# Reshaping a nanobody against phasin

A proline, set between an alanine and an arginine, marks the loop near the C-terminus of phasin that this nanobody was modelled to grip.

Target: MALDLTHTASIFKTDILSAVKNVTSKDLPAAAGFAQSQLQSLAQQSALVAGMIEANAFTPAEQIFYLDGLEQMAKGFAQTVIQVIEIEIEKLINAVVSAIYDAINSVAGVALVAPRVTA

Starting nanobody: QVQLVESGGGLVQAGGSLRLSCAASGRTLDDYAIGWFRQAQGKEREFVATIVWYDGSTYYTNSVKGRFTISRDDATNTVYLQMNSLKPEDTAIYYCAALRITYPGLRVEAETMDYWGQGTQVTVSS

Computed backbone of the complex, before any changes:
């Protein structure tokens, strides 16, 4: 049975927002429209990637490629968020990427090691 | 080279608790995930839990979540697995294993582990 992508995307959105809250002590403002749009896209892409991993549908090279893509999207989102929330960008990237990997691992039933994000 | 020495296995009644230890030596662990696999008789080794050394993040197989806790002691380079609410199906040889993290998204599974300990028997009687 394939994952429910709509439900899975909502999990990623919730977990990413919680990670932002945990490291910044602030909610992402609803008025931050570009950041909110990036969050939605990141959550949807994360859900797709999680579903493909759950189905064992990737070659190793494809998995690396798409996980790198999620990391790049997370970096872009973090760059938008720091325009409205004061925080060191590396700390935010690490929190968001870790939340994405945690959710992938939980949803897909795997144990992928998250990247070490440094400056 | 990383050397791994397990201890703490034994016989315990269902519902009981046991704490496994894995002493790691041979090099700096900062780039490693260290954790536990188990092999029941007649089955393949299966992932149980691991901890990433540099940030302390933890990973668990679903069947042990809420019952097992993995932790580390930086001063002694030792990894612990606290096993609570043990069940007869937890009976297995438990292996400490280490994986060097060389790229993001490495799967923690038996085929990817770089180093293995010799194993310690855990037997849970009903």
């Amino acid at each position: 049975m394939a994952l429910d992508l709509t439900h899975t995307a909502s999990i990623f959105k919730t977990d990413i927002l919680s990670a932002v809250k945990n490291v910044t002590s602030k909610d992402l403002p609803a008025a931050a429209g570009f950041a909110q749009s990036q969050l939605q896209s990141l959550a949807q892409q994360s859900a797709l990637v999680a579903g493909m991993i759950e189905a064992n549908a990737f070659t190793p090279a494809e998995q690396i490629f798409y996980l790198d893509g999620l990391e790049q999207m997370a970096k872009g989102f973090a760059q938008t968020v720091i325009q409205v929330i004061e925080i060191e960008i590396e700390k935010l990237i690490n929190a968001v990427v870790s939340a994405i990997y945690d959710a992938i691992n939980s949803v897909a039933g795997v144990a992928l090691v998250a990247p070490r994000v440094t400056a | 080279q990383v050397q791994l020495v397990e201890s703490g296995g034994g016989l315990v009644q269902a519902g009981g608790s046991l704490r496994l230890s894995c002493a790691a030596s041979g090099r700096t662990l900062d780039d490693y995930a260290i954790g536990w696999f188990r092999q029941a008789q007649g089955k393949e080794r299966e992932f149980v839990a691991t901890i990433v050394w540099y940030d302390g993040s933890t990973y668990y197989t679903n069947s042990v979540k809420g019952r097992f806790t993995i932790s580390r002691d930086d001063a002694t380079n030792t990894v612990y697995l606290q096993m609570n609410s043990l069940k007869p199906e937890d009976t297995a040889i438990y292996y400490c294993a280490a994986l060097r993290i060389t790229y993001p998204g490495l799967r923690v599974e038996a085929e990817t582990m770089d180093y293995w300990g010799q194993g310690t028997q855990v037997t849970v009687s009903s």

Structures and the direction of each change in binding were computed, and no experiment confirmed them. Numbering runs sequentially along each chain, without an antibody scheme.

Initially, the nanobody's CDR3 lay along the target's loop. Its Gly105 and Leu106 made backbone hydrogen bonds with target Val113, its Val108 did so with Ala111, and its Pro104 rested against Pro115. Each candidate was compared with the parent sequence, the best design up to that point.

## 1. Y59W

Y59W left predicted affinity about level, and the parent sequence was kept. The nanobody's Tyr59, in CDR2, had hydrogen-bonded to the backbone of target Ala114. Tryptophan instead leaned on Asn105 and Ser106 in a target helix, so the new packing may have offset the lost bond.

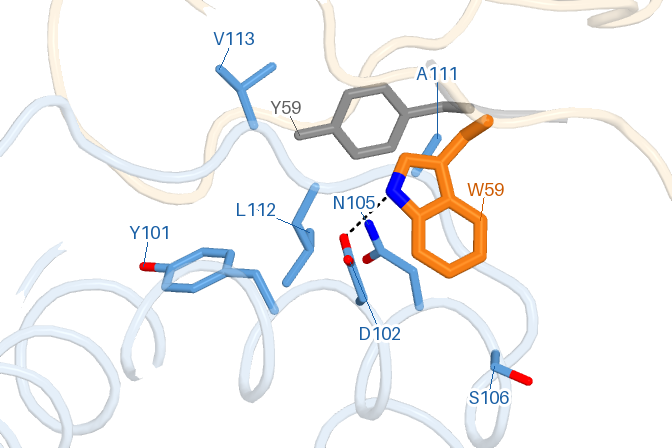
Y59W near target Asn105 and Ser106, with the old side chain gray, the new one orange and target residues blue. Only one of the repeated predictions is pictured each time, with dashes for its possible hydrogen bonds; the text follows the consensus of the predictions, so the two can differ.

## 2. P104I

P104I ranked lower in the prediction and was dropped. The nanobody's Pro104 had sat against target Pro115, whereas the isoleucine variant could not be placed reliably. Isoleucine is also nonpolar, but lacks the ring that restrains the backbone and may have helped shape CDR3.

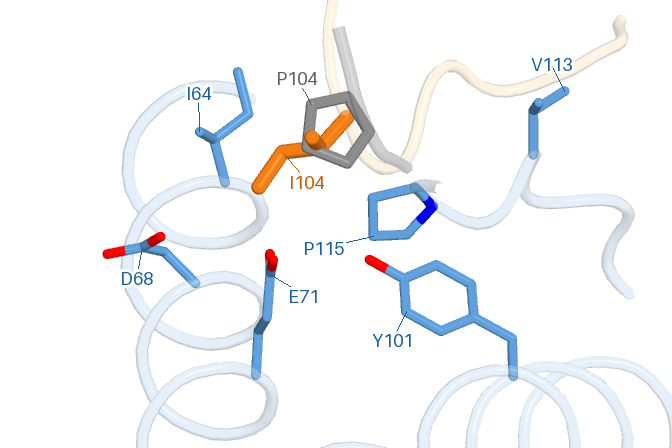
P104I near target Ile64, Val113 and Pro115.

## 3. L106I and V108M

Together, L106I and V108M outperformed the parent sequence in silico and were carried forward. Both CDR3 positions kept their backbone bonds to the target. Ile106 added side-chain contact with target Val113, while the longer Met108 reached Val113 as well as Ala111. Fuller burial of that nonpolar valine plausibly helped, though neither edit was tested alone.

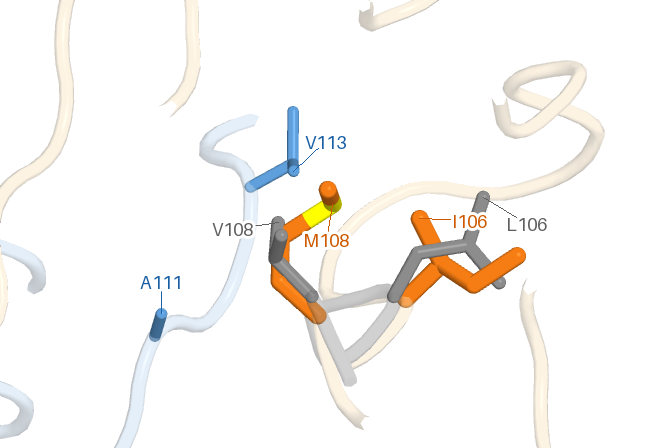
L106I and V108M with target Ala111 and Val113.

## 4. Y59L and G105D

With Y59L and G105D, predicted affinity decreased sharply, and both were discarded. In the parent sequence, Tyr59 touched target Leu112 and Val113 and bonded to Ala114, while Gly105 paired with the Val113 backbone. The variant had no dependable binding geometry. Leucine lacks tyrosine's hydroxyl, and aspartate adds bulk and charge where there had been no side chain; either could have mattered.

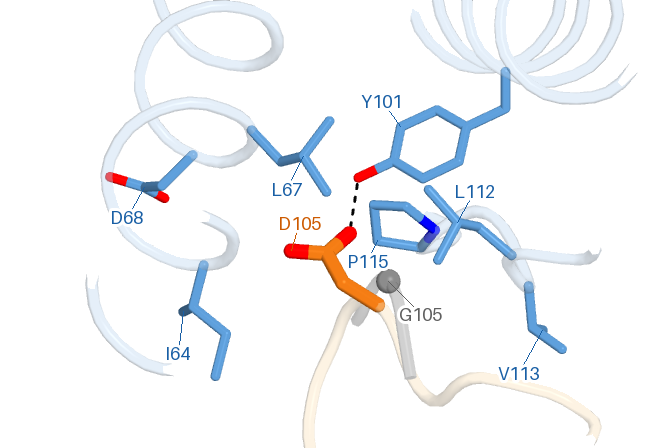
G105D near target Ile64, Asp68 and Val113.

## 5. P104S and I106W

P104S with I106W came out far behind in the prediction and was not kept. No convincing complex emerged to replace the contacts of nanobody Pro104 with target Pro115 and of Ile106 with Val113. Serine may have loosened CDR3, or tryptophan may have crowded the paired backbones.

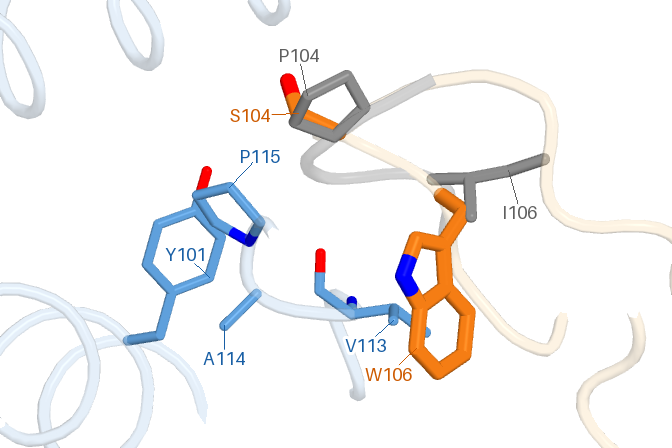
P104S and I106W, laid onto the earlier design's pose, near target Val113 and Pro115.

## 6. P104M and M108Y

The candidate carrying P104M and M108Y underperformed badly in silico, leaving the parent sequence in place. Its position on the target was uncertain. It had given up the proline facing target Pro115, and swapped the pliable methionine covering Ala111 and Val113 for a rigid ring. Their separate costs remained unknown.

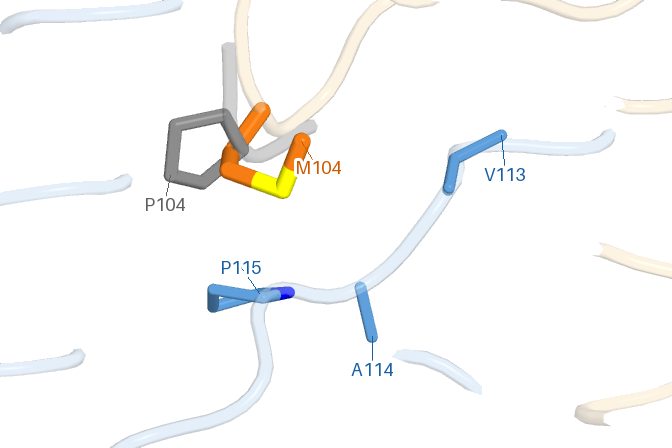
P104M beside target Val113, Ala114 and Pro115.

## 7. I106P and R107T

I106P and R107T ranked far lower in the prediction and were set aside. Nanobody Ile106 had paired with the backbone of target Val113, and Arg107 had bonded to Gln63 and touched Leu112. The variant found no clear seat. Proline has no backbone NH to donate and could have broken the pairing, although the shorter threonine may also have contributed.

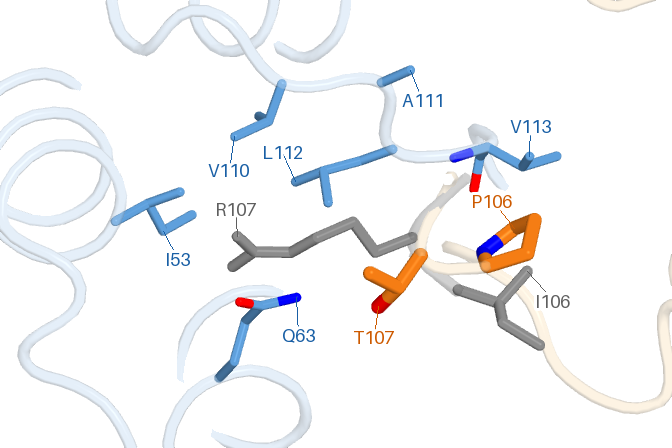
I106P and R107T, laid onto the earlier design's pose, near target Gln63, Leu112 and Val113.

## 8. Y103R and P104Y

Predicted affinity fell steeply with Y103R and P104Y, so neither was retained. These CDR3 neighbours had covered target Ile64 and Pro115, respectively, and without them the modelled complex was unreliable. A charged arginine seems a poor partner for isoleucine, but the simultaneous loss of proline prevented assigning blame.

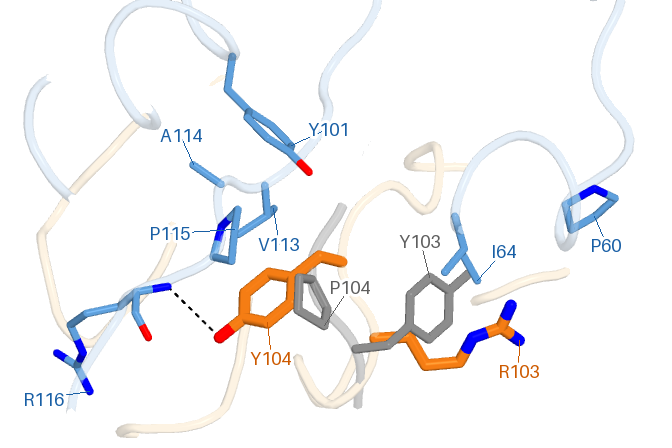
Y103R and P104Y near target Ile64 and Pro115.

## 9. R100E and R107N

R100E with R107N came out ahead in the prediction and became the parent sequence. CDR3 position 100 had no persistent target contact with either side chain. At 107, arginine's bond to target Gln63 gave way to a bond between asparagine and the Ala111 backbone, while contact with Leu112 remained. The shorter residue may have secured the loop more closely, but the pair also made the nanobody less positive, and the effects were not separated.

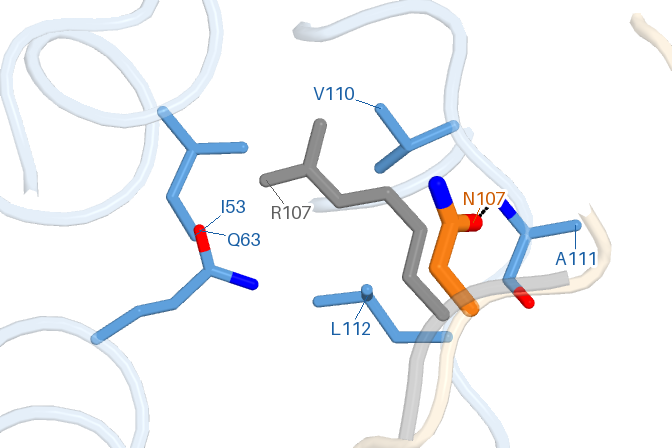
R107N with target Gln63, Ala111 and Leu112.

## 10. G105A and N107R

G105A and N107R proved far inferior by the score and were rejected. The parent sequence had bonded to target Val113 through Gly105 and to Ala111 through Asn107; the variant's placement was doubtful. Because arginine at 107 had been accommodated earlier, suspicion fell on alanine, whose methyl group might crowd the site or restrict the backbone. That edit was not isolated, however.

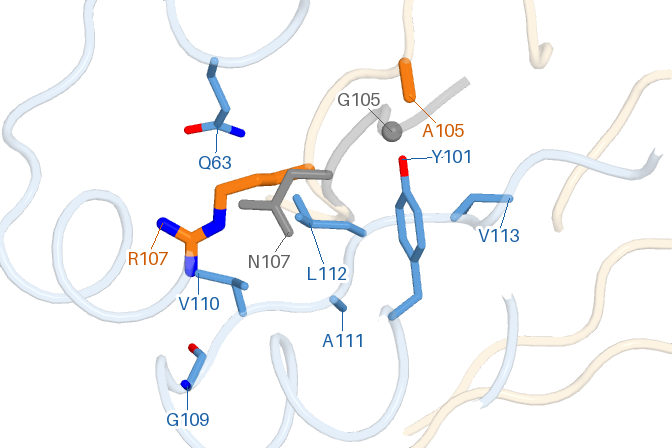
G105A and N107R, laid onto the earlier design's pose, near target Gln63, Ala111 and Val113.

## 11. E109S

E109S increased predicted affinity and was carried forward. Neither glutamate nor serine at this CDR3 position touched the target consistently, so the contacts did not explain the gain. An indirect effect of charge or loop shape was possible.

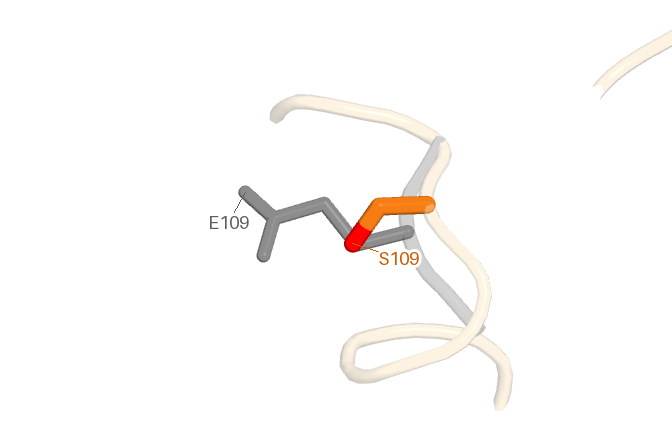
E109S, with no target residue close enough to be drawn.

## 12. Y103L and P104L

Y103L combined with P104L fell far behind in the prediction, and the parent sequence stood. Nanobody Tyr103 and Pro104 had met target Ile64 and Pro115, but the double leucine variant yielded no trustworthy arrangement. Nonpolar character alone apparently could not replace the shapes of these rings.

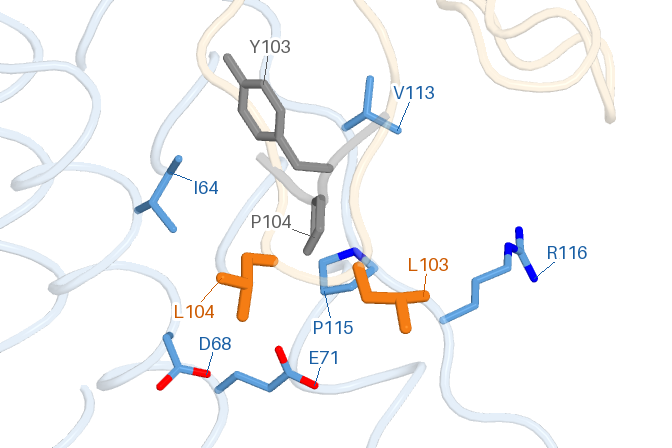
Y103L and P104L near target Ile64 and Pro115.

## 13. N107D

N107D underperformed in silico and was not adopted. Like asparagine, the nanobody's aspartate bonded to the backbone of target Ala111 and touched Leu112, so the contacts offered no explanation. Placing a negative charge against this uncharged stretch may have carried a greater cost in shedding water.

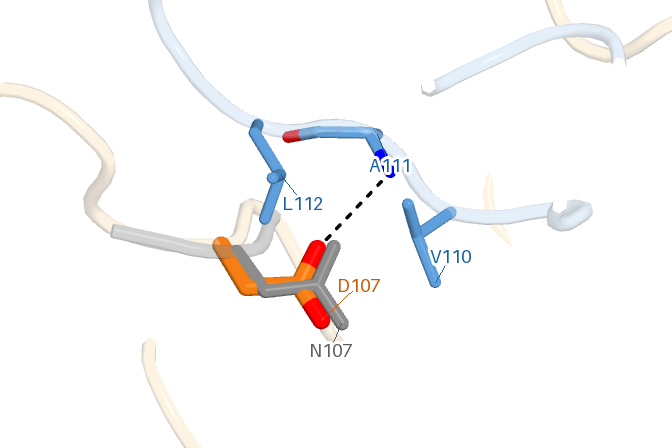
N107D with target Val110, Ala111 and Leu112.

## 14. D55Y

D55Y brought a large decrease in predicted affinity and was discarded. Asp55, in CDR2, had formed a salt bridge with target Arg116. Tyrosine bonded to target Asn94 and the Pro115 backbone and pressed against Ala114 through Arg116, but the whole nanobody shifted.

Nanobody Asp31 took over the salt bridge, and Ile101 and Pro104 gained contacts with target Pro115 and Ile64, respectively. Meanwhile, Tyr59 lost its bond to Ala114, Asn62 lost its bond to Ser106, and Ile106 lost its packing against Val113. The new contacts apparently did not repay those losses.

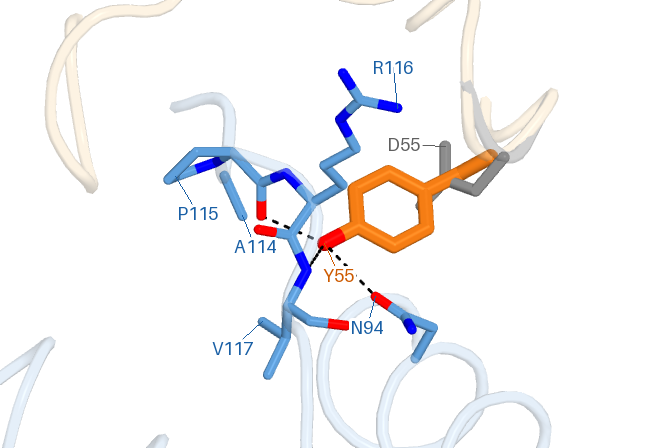
D55Y near target Asn94, Pro115 and Arg116, with the old binder laid onto the new pose.

## 15. Y103L

Y103L alone ranked lower in the prediction and was not kept. The nanobody's tyrosine had lain against target Ile64, which the shorter leucine only grazed. Gly105 gained a bond to target Gln63 and Asn107 a contact with Val110, but Ile106 no longer packed against Val113. The drop was milder than in candidate 12, suggesting that replacing Pro104 had added to the damage there.

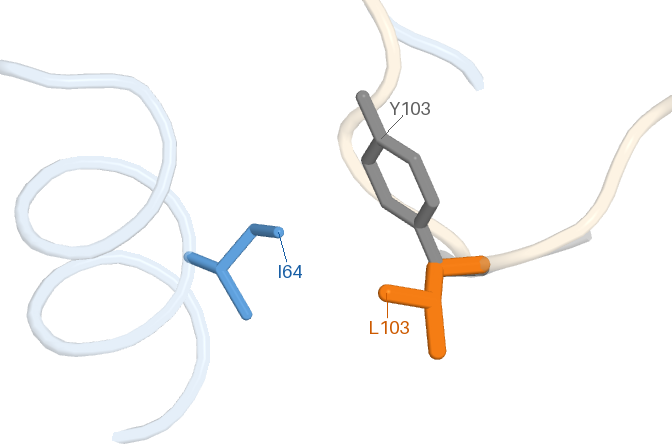
Y103L beside target Ile64.

## What this target wants from a binder

The best design was candidate 11, carrying R100E, L106I, R107N, V108M and E109S. It ranked far above the starting nanobody in the prediction, with a confidently modelled interface.

Final nanobody: QVQLVESGGGLVQAGGSLRLSCAASGRTLDDYAIGWFRQAQGKEREFVATIVWYDGSTYYTNSVKGRFTISRDDATNTVYLQMNSLKPEDTAIYYCAALEITYPGINMSAETMDYWGQGTQVTVSS

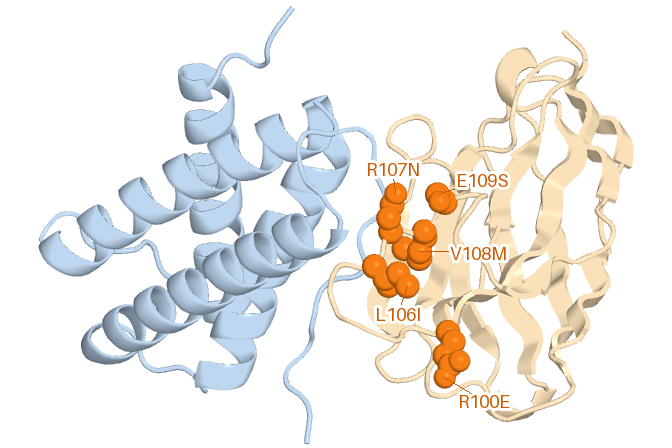
The final complex, with the target pale blue, the binder pale orange and side chains that differ from the start shown as orange spheres.

The predictions favor a CDR3 that pairs its backbone with target Ala111 and Val113 through positions 105, 106 and 108, with nonpolar Ile106 and Met108 covering Val113. They favor glycine at 105, proline at 104 against Pro115, a long aromatic side chain at 103 against Ile64, and neutral asparagine over aspartate at 107. In CDR2, they favor acidic Asp55 opposite Arg116, while position 59 accepted either tyrosine or tryptophan.

They argue against replacing Pro104, shrinking Tyr103, or trading Asp55 for a bulky ring that shifts the binder. Side chains at 105 and proline or tryptophan at 106 also look risky, although those appeared only alongside other edits.